# Changing an antibody Fv against phosphomevalonate dehydratase small subunit

Target sequence: MEIKGRSISKGIVEGEALVSHKPISFLGGVNKEGIVVDRESDIYGKSIKDRILVFPTGKGSTVGSYVIYALGRKGILKGIVNRECEPIVATGAILGRIPLVDNIDISKIETGDWVVLDGDKGIVKIYKRD

Starting Fv, with VH and VL each numbered sequentially: VH: EVKLLESGPGLVQPSQTLSLTCTVSGFELTFYMVSWVRQPPGKGLEWIAAISLLGNKKYNSALKSRLSINRDTSKSQVFLKMNSLQTEDTAIYFCTRGRSALSFRYWGPGTMVTVSS VL: DIQMTQSPPSLSASLGDKVTITCQASQDINTNLAWYQQKPGKAPRQLIRYASTLALGTPSRFSGSGSGRDFSFSISNVASEDIASYYCLQAQSPKTFGAGTKLEIK

Modelled complex:
């Protein structure tokens, strides 16, 4: 399945989807190792490392851009798919060189799907679990 | 019909380089990850290497310095090279297909590689 | 890399028994785990995917459970055709197998 969205941050990556159905706060919600530490998160305790992180939108402090940047520079946060990207996430992804596409119906993506994220063309290819 | 078929030299000497080919049919390499898994006689399965839909490569960390995986998508072939062979590299070598976290539903029959002087 | 600790290394069971095999991952793998059966001289056959979902053609006497780090695989009503080795596979990258469990029928 291929979905056309909006290119926010360039780059082409692939990986297994980790889907949150709730907004994500990066400051205080994801630690420096990429573990989700927000106890209110529907993906609490999961690792974002080597995955395409799928969530509706970001929330929280403008310092969250720096957290996203740092995770991208460490190679921990590989790619982002949003329903609607907000400026904090966009800024962190662009500076962190994390590919990002938004305007995606994220209800089409389940945790465990393989995702090819084309941030250059604004395209998300979804390969459902067998 | 999805098929994978391994081909290789059978018998090789220590210190030589192993070259294996996995020829696939019934699917495109640009849609599926292909992995190599080996099994020494009487022992368990060991994942060795994979090449993704985009051509990204992953290797078993203990073997990484001796491994190279490549593919030719137009010929539906995946190649594995392993340098500096030792007798401990004697095994059946399988190629297998995955797409996501459910990886290895389709397997080749395997090819026996014996490393002996 | 993610290490998989599979136990026990071997099992001996009577026909009709229930047997359980466990795998523990060195870090959280969510449900990214599969179970494989291998009969001598054959390629492995996938039985369970995503920790608990039966693969196509897997008899219902096979089951799996778990998430995170701790996983179980069970065979109810063990039959003679279940003589095989069983392996878990964590399907994150890089992929790693458990050491295997050899099932014998006494």
């Amino acid at each position: 399945m291929e979905i056309k969205g909006r290119s926010i941050s360039k780059g082409i990556v692939e990986g297994e989807a980790l889907v949150s159905h709730k907004p994500i706060s990066f400051l205080g919600g994801v630690n420096k190792e990429g573990i989700v530490v927000d106890r209110e998160s529907d993906i609490y305790g999961k690792s974002i490392k080597d995955r395409i992180l799928v969530f509706p939108t970001g929330k929280g402090s403008t310092v969250g851009s720096y957290v996203i940047y740092a995770l991208g520079r460490k190679g921990i946060l590989k790619g982002i798919v949003n329903r609607e990207c907000e400026p904090i996430v966009a800024t962190g992804a662009i500076l962190g060189r994390i590919p990002l596409v938004d305007n995606i119906d994220i209800s089409k993506i389940e945790t465990g799907d393989w995702v090819v994220l084309d941030g250059d063309k604004g395209i998300v290819k979804i390969y459902k679990r067998d | 019909e999805v098929k994978l078929l391994e081909s290789g030299p059978g018998l090789v000497q220590p210190s030589q380089t192993l070259s294996l080919t996995c020829t696939v049919s019934g699917f495109e390499l640009t849609f599926y990850m292909v992995s190599w898994v080996r099994q020494p006689p009487g022992k368990g399965l060991e994942w060795i290497a994979a090449i993704s839909l985009l051509g990204n490569k992953k290797y078993n960390s203990a073997l990484k310095s001796r491994l190279s995986i490549n593919r030719d998508t137009s010929k539906s072939q995946v190649f594995l090279k392993m340098n500096s062979l030792q007798t401990e590299d004697t095994a059946i070598y399988f190629c297998t297909r995955g797409r996501s976290a459910l990886s290895f539903r389709y397997w080749g029959p395997g090819t026996m590689v014996t490393v002996s002087s | 890399d993610i290490q998989m600790t599979q136990s026990p290394p071997s099992l001996s069971a009577s026909l009709g028994d229930k047997v359980t095999i466990t795998c523990q991952a060195s870090q959280d793998i969510n449900t990214n785990l599969a179970w494989y059966q291998q009969k001598p001289g054959k390629a492995p056959r996938q039985l369970i995917r995503y920790a608990s979902t039966l693969a196509l053609g897997t008899p219902s006497r096979f089951s799996g459970s778990g998430s995170g780090r701790d996983f179980s695989f069970s065979i109810s009503n063990v039959a003679s055709e279940d003589i095989a080795s069983y392996y878990c596979l964590q399907a994150q990258s890089p992929k790693t197998f458990g050491a295997g469990t050899k099932l014998e029928i006494k």

Every structure and binding effect here is a computed estimate, and none has been measured.

## Design 1: VL p.Asn32His

What does VL p.Asn32His do to predicted binding? It leaves it about unchanged.

In CDR-L1, VL Asn32 only grazes the target's Glu16 and Arg51, and histidine grazes Arg51 alone. Neither side chain forms a firm contact, so there seems little to gain or lose. The starting Fv remains the parent sequence, the best so far and the basis for the next design.

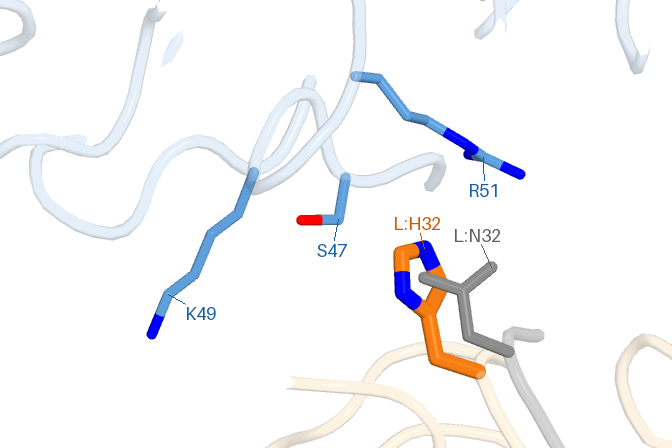
VL p.Asn32His near target Ser47, Lys49 and Arg51, with the old binder laid onto the new pose, the old side chain gray, the new one orange and target residues blue. Dashes in these pictures mark polar contacts in a single prediction; the text follows the consensus of the predictions, so the two can differ.

## Design 2: VH p.Leu53Phe, VH p.Arg99Thr and VL p.Ile29Asp

Would these three changes strengthen the grip on the target? No, the predicted grip is far weaker, and they are dropped.

In the parent sequence, VH Leu53 in CDR-H2 rests against target Trp114 and Tyr127, and VH Arg99 in CDR-H3 also lies against Tyr127. VL Ile29 in CDR-L1 has no lasting contact. The variant cannot be placed reliably on the target, so its contacts are unknown. Phenylalanine may crowd the aromatic patch, threonine may fall short of it, or aspartate may unsettle its own loop.

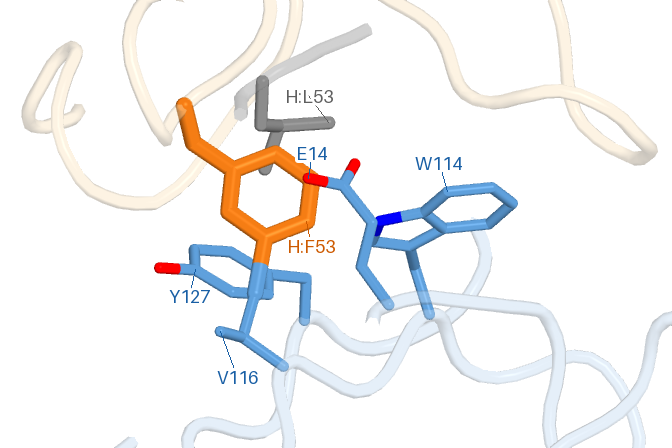
VH p.Leu53Phe with target Glu14, Trp114, Val116 and Tyr127.

## Design 3: VH p.Leu54Glu, VL p.Ile29Glu and VL p.Ser93His

If the budget covers only variants expected to bind better, does this trio qualify? It does not, as predicted binding falls steeply.

VH Leu54 in CDR-H2 lies against target Glu14 and Val116. VL Ile29 makes no regular contact, and VL Ser93 in CDR-L3 just brushes target Asp50. Again no trustworthy pose emerges. A glutamate beside an acid and a hydrophobic valine is a plausible cause, but this is also the second failed design with an acid at VL 29. The parent sequence stands.

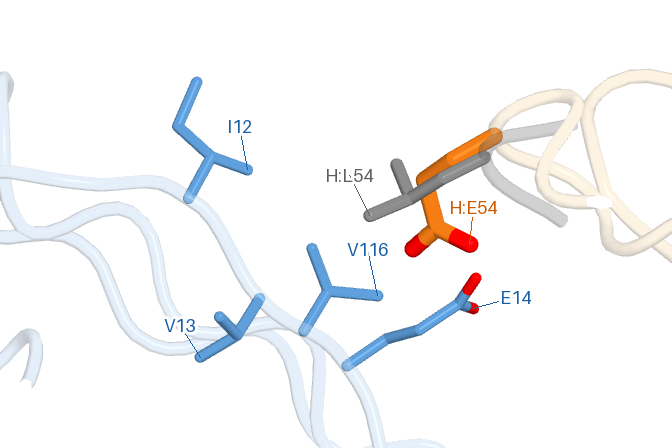
VH p.Leu54Glu with target Ile12, Val13, Glu14 and Val116, the variant laid onto the earlier design's pose.

## Design 4: VL p.Arg49His

How does binding shift, if at all, with VL p.Arg49His? It hardly moves in the prediction.

The framework residue VL Arg49 hydrogen-bonds to the backbone of target Asp130, while the shorter histidine keeps no consistent contact. This bond at the end of the target chain apparently contributes little. With nothing gained, arginine stays.

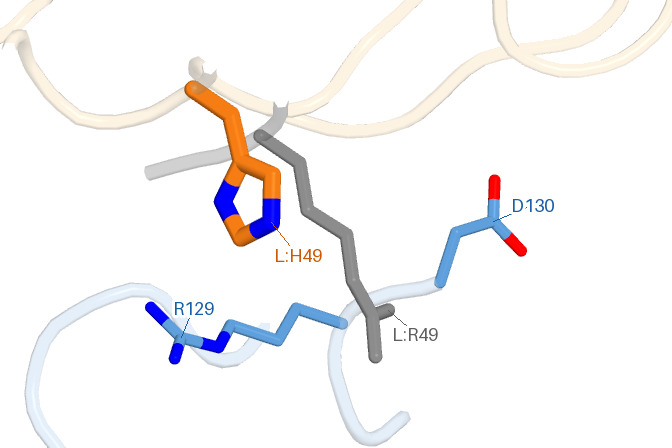
VL p.Arg49His with target Arg129 and Asp130.

## Design 5: VH p.Leu53Ala, VL p.Asp28Tyr and VL p.Tyr50Gln

What effect do these three changes have on affinity? Computed affinity decreases greatly, and none is kept.

Alanine removes most of the VH Leu53 side chain that covers target Trp114 and Tyr127. Glutamine replaces the ring of VL Tyr50, in CDR-L2, which lies against target Arg129. VL Asp28 in CDR-L1 only skims target Gly45. The variant has no dependable pose. Giving up two packing contacts at once could explain that, though the blame cannot be divided.

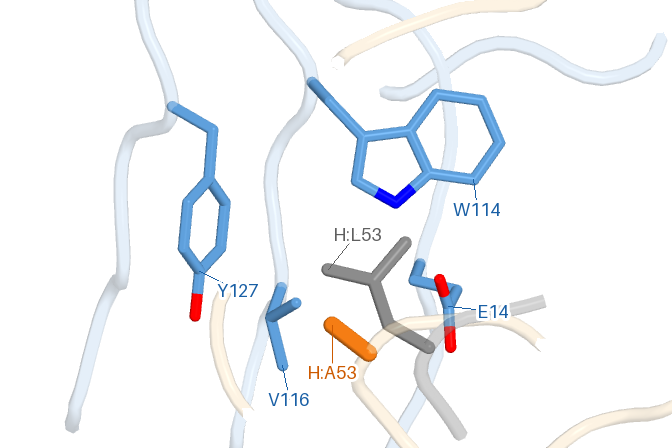
VH p.Leu53Ala with target Glu14, Trp114, Val116 and Tyr127.

## Design 6: VL p.Thr31Asp

What is the expected outcome of VL p.Thr31Asp relative to the parent sequence? Binding is likely improved.

VL Thr31 in CDR-L1 has no stable contact with the target, whereas aspartate forms a salt bridge with target Arg129. The gain probably comes from placing a negative charge near this basic loop without sacrificing an existing contact. This design becomes the parent sequence.

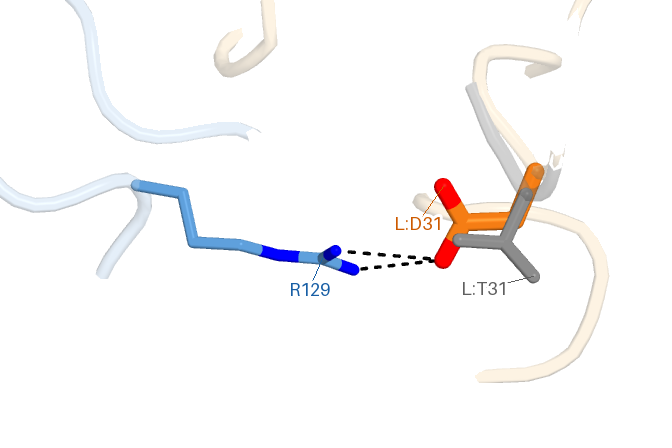
VL p.Thr31Asp with target Arg129.

## Design 7: VH p.Ser52Ala, VL p.Asn30Glu and VL p.Gln92Arg

What do these three changes do to binding? They are predicted to enhance it, and all are carried forward.

In CDR-L1, VL Asn30 packs against target Lys46 and hydrogen-bonds to it. Glutamate keeps the packing and exchanges that bond for a salt bridge with target Arg51. In CDR-L3, VL Gln92 hydrogen-bonds to the same Arg51, while arginine puts a like charge beside it, which looks unfavorable in itself.

In CDR-H2, VH Ser52 loses its hydrogen bond to target Glu14, and alanine only lightly touches Glu14 and Trp114. However, the backbones of VH Leu53 and Leu54 now both bond to Glu14, and Leu54 also meets target Val13. The salt bridge and a better-seated loop may outweigh the losses, but no single change can claim the credit.

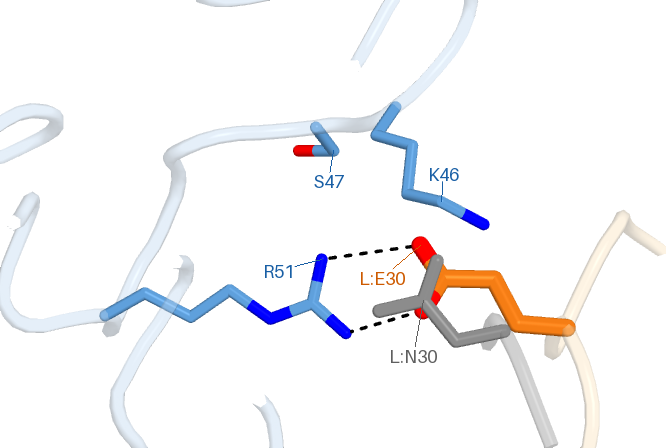
VL p.Asn30Glu with target Lys46, Ser47 and Arg51.

## Design 8: VH p.Phe31Asp

Would VH p.Phe31Asp tighten the hold on the target? Yes, modelled binding strengthens, giving a new parent sequence.

Both the old phenylalanine and the new aspartate, in CDR-H1, lie against target Tyr127, so this contact does not require a ring. Elsewhere, VH Leu54 gains packing against target Ile12. The smaller residue may let the neighboring loop settle more closely, though the contacts give only an indirect explanation.

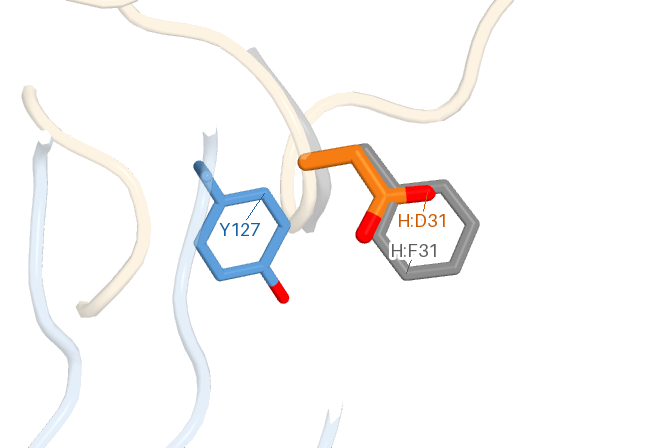
VH p.Phe31Asp with target Tyr127.

## Design 9: VL p.Glu30Pro

Does VL p.Glu30Pro earn a place on a budget reserved for improvements? No, expected binding drops sharply.

VL Glu30 packs against target Lys46 and pairs with target Arg51, and proline holds on to neither. It lacks both reach and charge, and it may also distort CDR-L1. The result supports a useful role for the glutamate, which is retained.

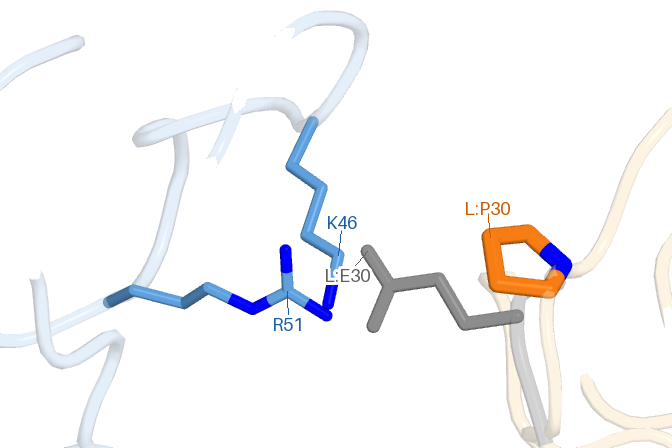
VL p.Glu30Pro with target Lys46 and Arg51.

## Design 10: VH p.Lys58Pro

Which way, if any, does binding shift with VH p.Lys58Pro? The prediction shifts far downward, so lysine stays.

VH Lys58 in CDR-H2 sits near the like charge of target Lys78, and proline has no persistent target contact. Removing a repulsion should help, so the contacts do not explain the loss. Proline restricts the backbone and lacks an amide hydrogen, which may disturb the structure supporting CDR-H2.

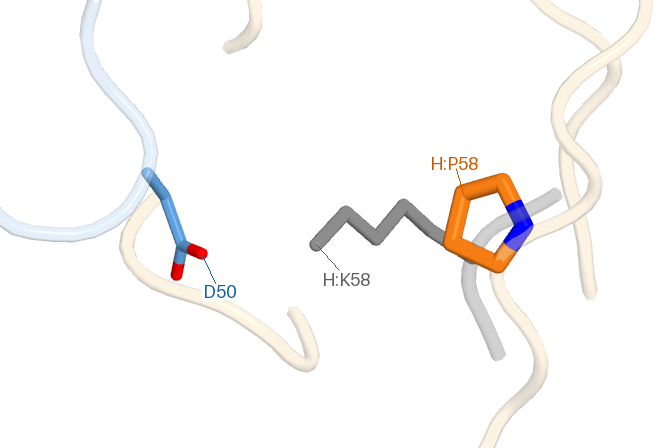
VH p.Lys58Pro with target Asp50.

## Design 11: VH p.Gly55Tyr

How does VH p.Gly55Tyr affect affinity? Predicted affinity decreases by a large margin, and the change is discarded.

Glycine and tyrosine alike make only glancing contact with target Glu14. VL Glu30 and VL Arg92 even gain hydrogen bonds to the backbones of target Ser47 and Lys49, respectively. The contacts therefore offer no reason for the drop. Perhaps CDR-H2 needs a backbone shape here that glycine adopts more easily.

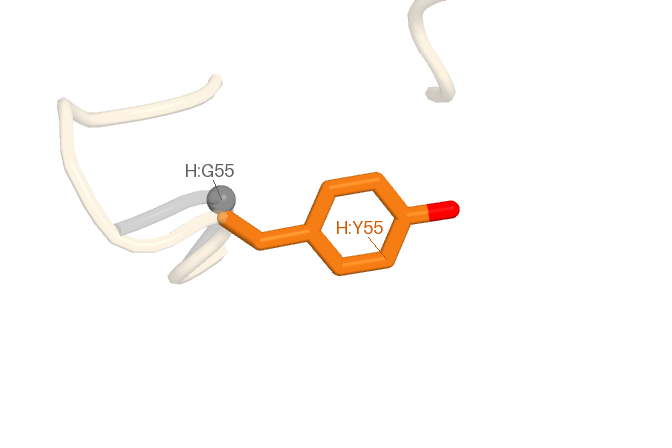
VH p.Gly55Tyr, with no target residue close enough to be drawn.

## Design 12: VL p.Asn32Phe and VL p.Tyr50His

How is this pair expected to compare with the parent sequence? Binding is likely impaired, so neither change is kept.

VL Asn32 only grazes target Glu16 and Arg51, while phenylalanine presses against target Glu16 and Gly112. Histidine at VL 50 keeps the tyrosine's packing against target Arg129, adds a hydrogen bond to it and contacts target Asp130. More contacts need not be better ones. A nonpolar ring may shield Glu16 from water without offering a bonding partner, or histidine may replace tyrosine poorly.

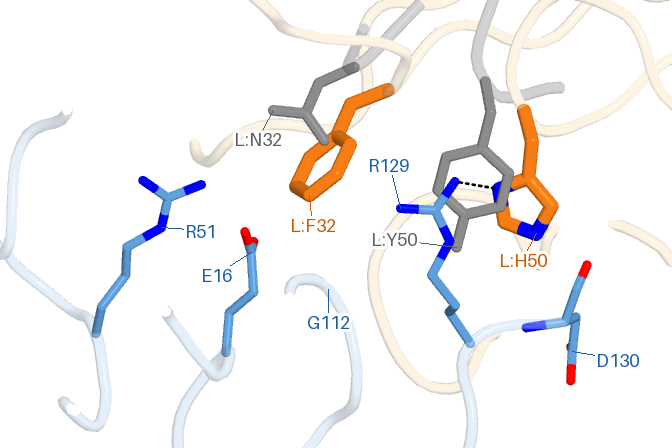
VL p.Tyr50His and VL p.Asn32Phe with target Glu16, Arg51, Gly112, Arg129 and Asp130.

## Design 13: VH p.Asn56Tyr

What does VH p.Asn56Tyr do to binding? It impairs computed binding severely, and the parent sequence is unchanged.

VH Asn56 in CDR-H2 hydrogen-bonds to target Glu14. Tyrosine instead lies against Glu14 and bonds to the backbone of target Ile12, while VH Asp31 loses its packing against target Tyr127. The bulky ring may displace VH, suggesting that a compact polar residue fits better here.

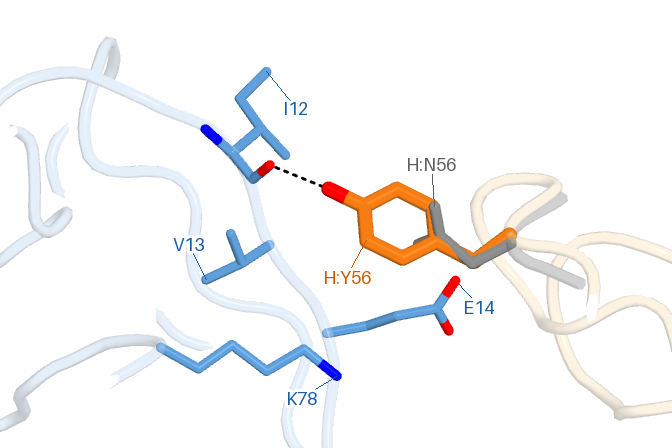
VH p.Asn56Tyr with target Ile12, Val13, Glu14 and Lys78.

## Design 14: VH p.Met33Ile and VL p.Asn32His

Would this pair strengthen the grip? Yes, predicted binding is stronger, and both changes enter the parent sequence.

In CDR-H1, isoleucine at VH 33 preserves methionine's packing against target Trp114 with a less flexible side chain. VL His32 hydrogen-bonds to target Glu16 and Arg51 and packs against Glu16, where asparagine merely brushes them. Histidine can both donate and accept hydrogen bonds, which suits these opposite charges. VL Glu30 and VL Arg92 also gain bonds to the backbones of target Ser47 and Lys49.

The same histidine makes no clear difference in design 1. Either the intervening changes position it better, or the isoleucine matters, and this design cannot separate the two.

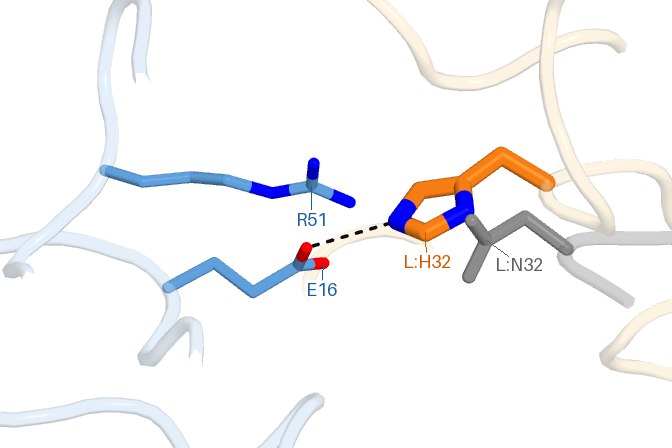
VL p.Asn32His with target Glu16 and Arg51.

## Design 15: VH p.Leu53Pro

If only improvements can be afforded, does VH p.Leu53Pro qualify? It does not, since predicted binding goes down.

VH Leu53 packs against target Trp114, Val116 and Tyr127, and its backbone bonds to target Glu14. Proline has no amide hydrogen to donate and keeps only the Trp114 contact. VH Leu54 also loses Val116, and a new backbone bond from VH Asn56 to Glu14 apparently does not compensate. Leucine is retained.

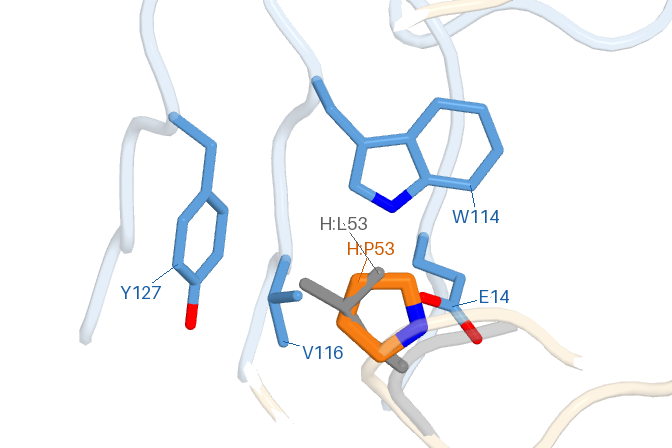
VH p.Leu53Pro with target Glu14, Trp114, Val116 and Tyr127.

## The final sequence

Design 14 is the best overall, with a confidently modelled interface and far better predicted binding than the starting Fv. It carries p.Phe31Asp, p.Met33Ile and p.Ser52Ala in VH, and p.Asn30Glu, p.Thr31Asp, p.Asn32His and p.Gln92Arg in VL.

Final Fv: VH: EVKLLESGPGLVQPSQTLSLTCTVSGFELTDYIVSWVRQPPGKGLEWIAAIALLGNKKYNSALKSRLSINRDTSKSQVFLKMNSLQTEDTAIYFCTRGRSALSFRYWGPGTMVTVSS VL: DIQMTQSPPSLSASLGDKVTITCQASQDIEDHLAWYQQKPGKAPRQLIRYASTLALGTPSRFSGSGSGRDFSFSISNVASEDIASYYCLQARSPKTFGAGTKLEIK

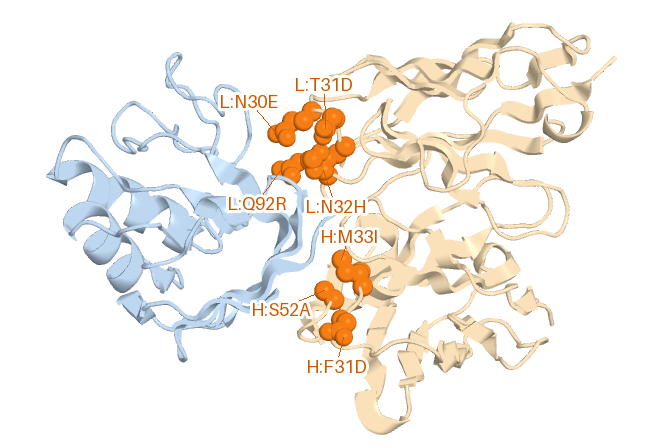
The whole final complex, with the target pale blue, the binder pale orange and side chains that differ from the start as orange spheres.

## What this target wants from a binder

On the target's strands, the predictions favor medium-sized aliphatic side chains. VH Ile33 and Leu53 cover target Trp114, and VH Leu53 and Leu54 extend over target Val116, Tyr127, Ile12 and Val13. Target Glu14 takes hydrogen bonds from the CDR-H2 backbone and VH Asn56. Beside target Tyr127, where VH Arg99 also packs, aspartate at VH 31 is preferred to phenylalanine and forms a hydrogen bond in the final model.

Near the target's basic loops, the predictions favor acids in CDR-L1. VL Glu30 engages target Lys46 and Arg51. VL Asp31 helps when introduced, although its bridge to target Arg129 is not among the final contacts. VL Tyr50 packs against Arg129, and VL His32 links target Glu16 and Arg51 in the final design.

The predictions disfavor proline at VH 53, VH 58 and VL 30, and tyrosine at VH 55 and VH 56. Acids at VL 29 or VH 54, phenylalanine at VL 32 and replacements for VL Tyr50 also warrant caution, though they appear only in combinations. Above all, the predictions favor preserving the shape and leucines of CDR-H2.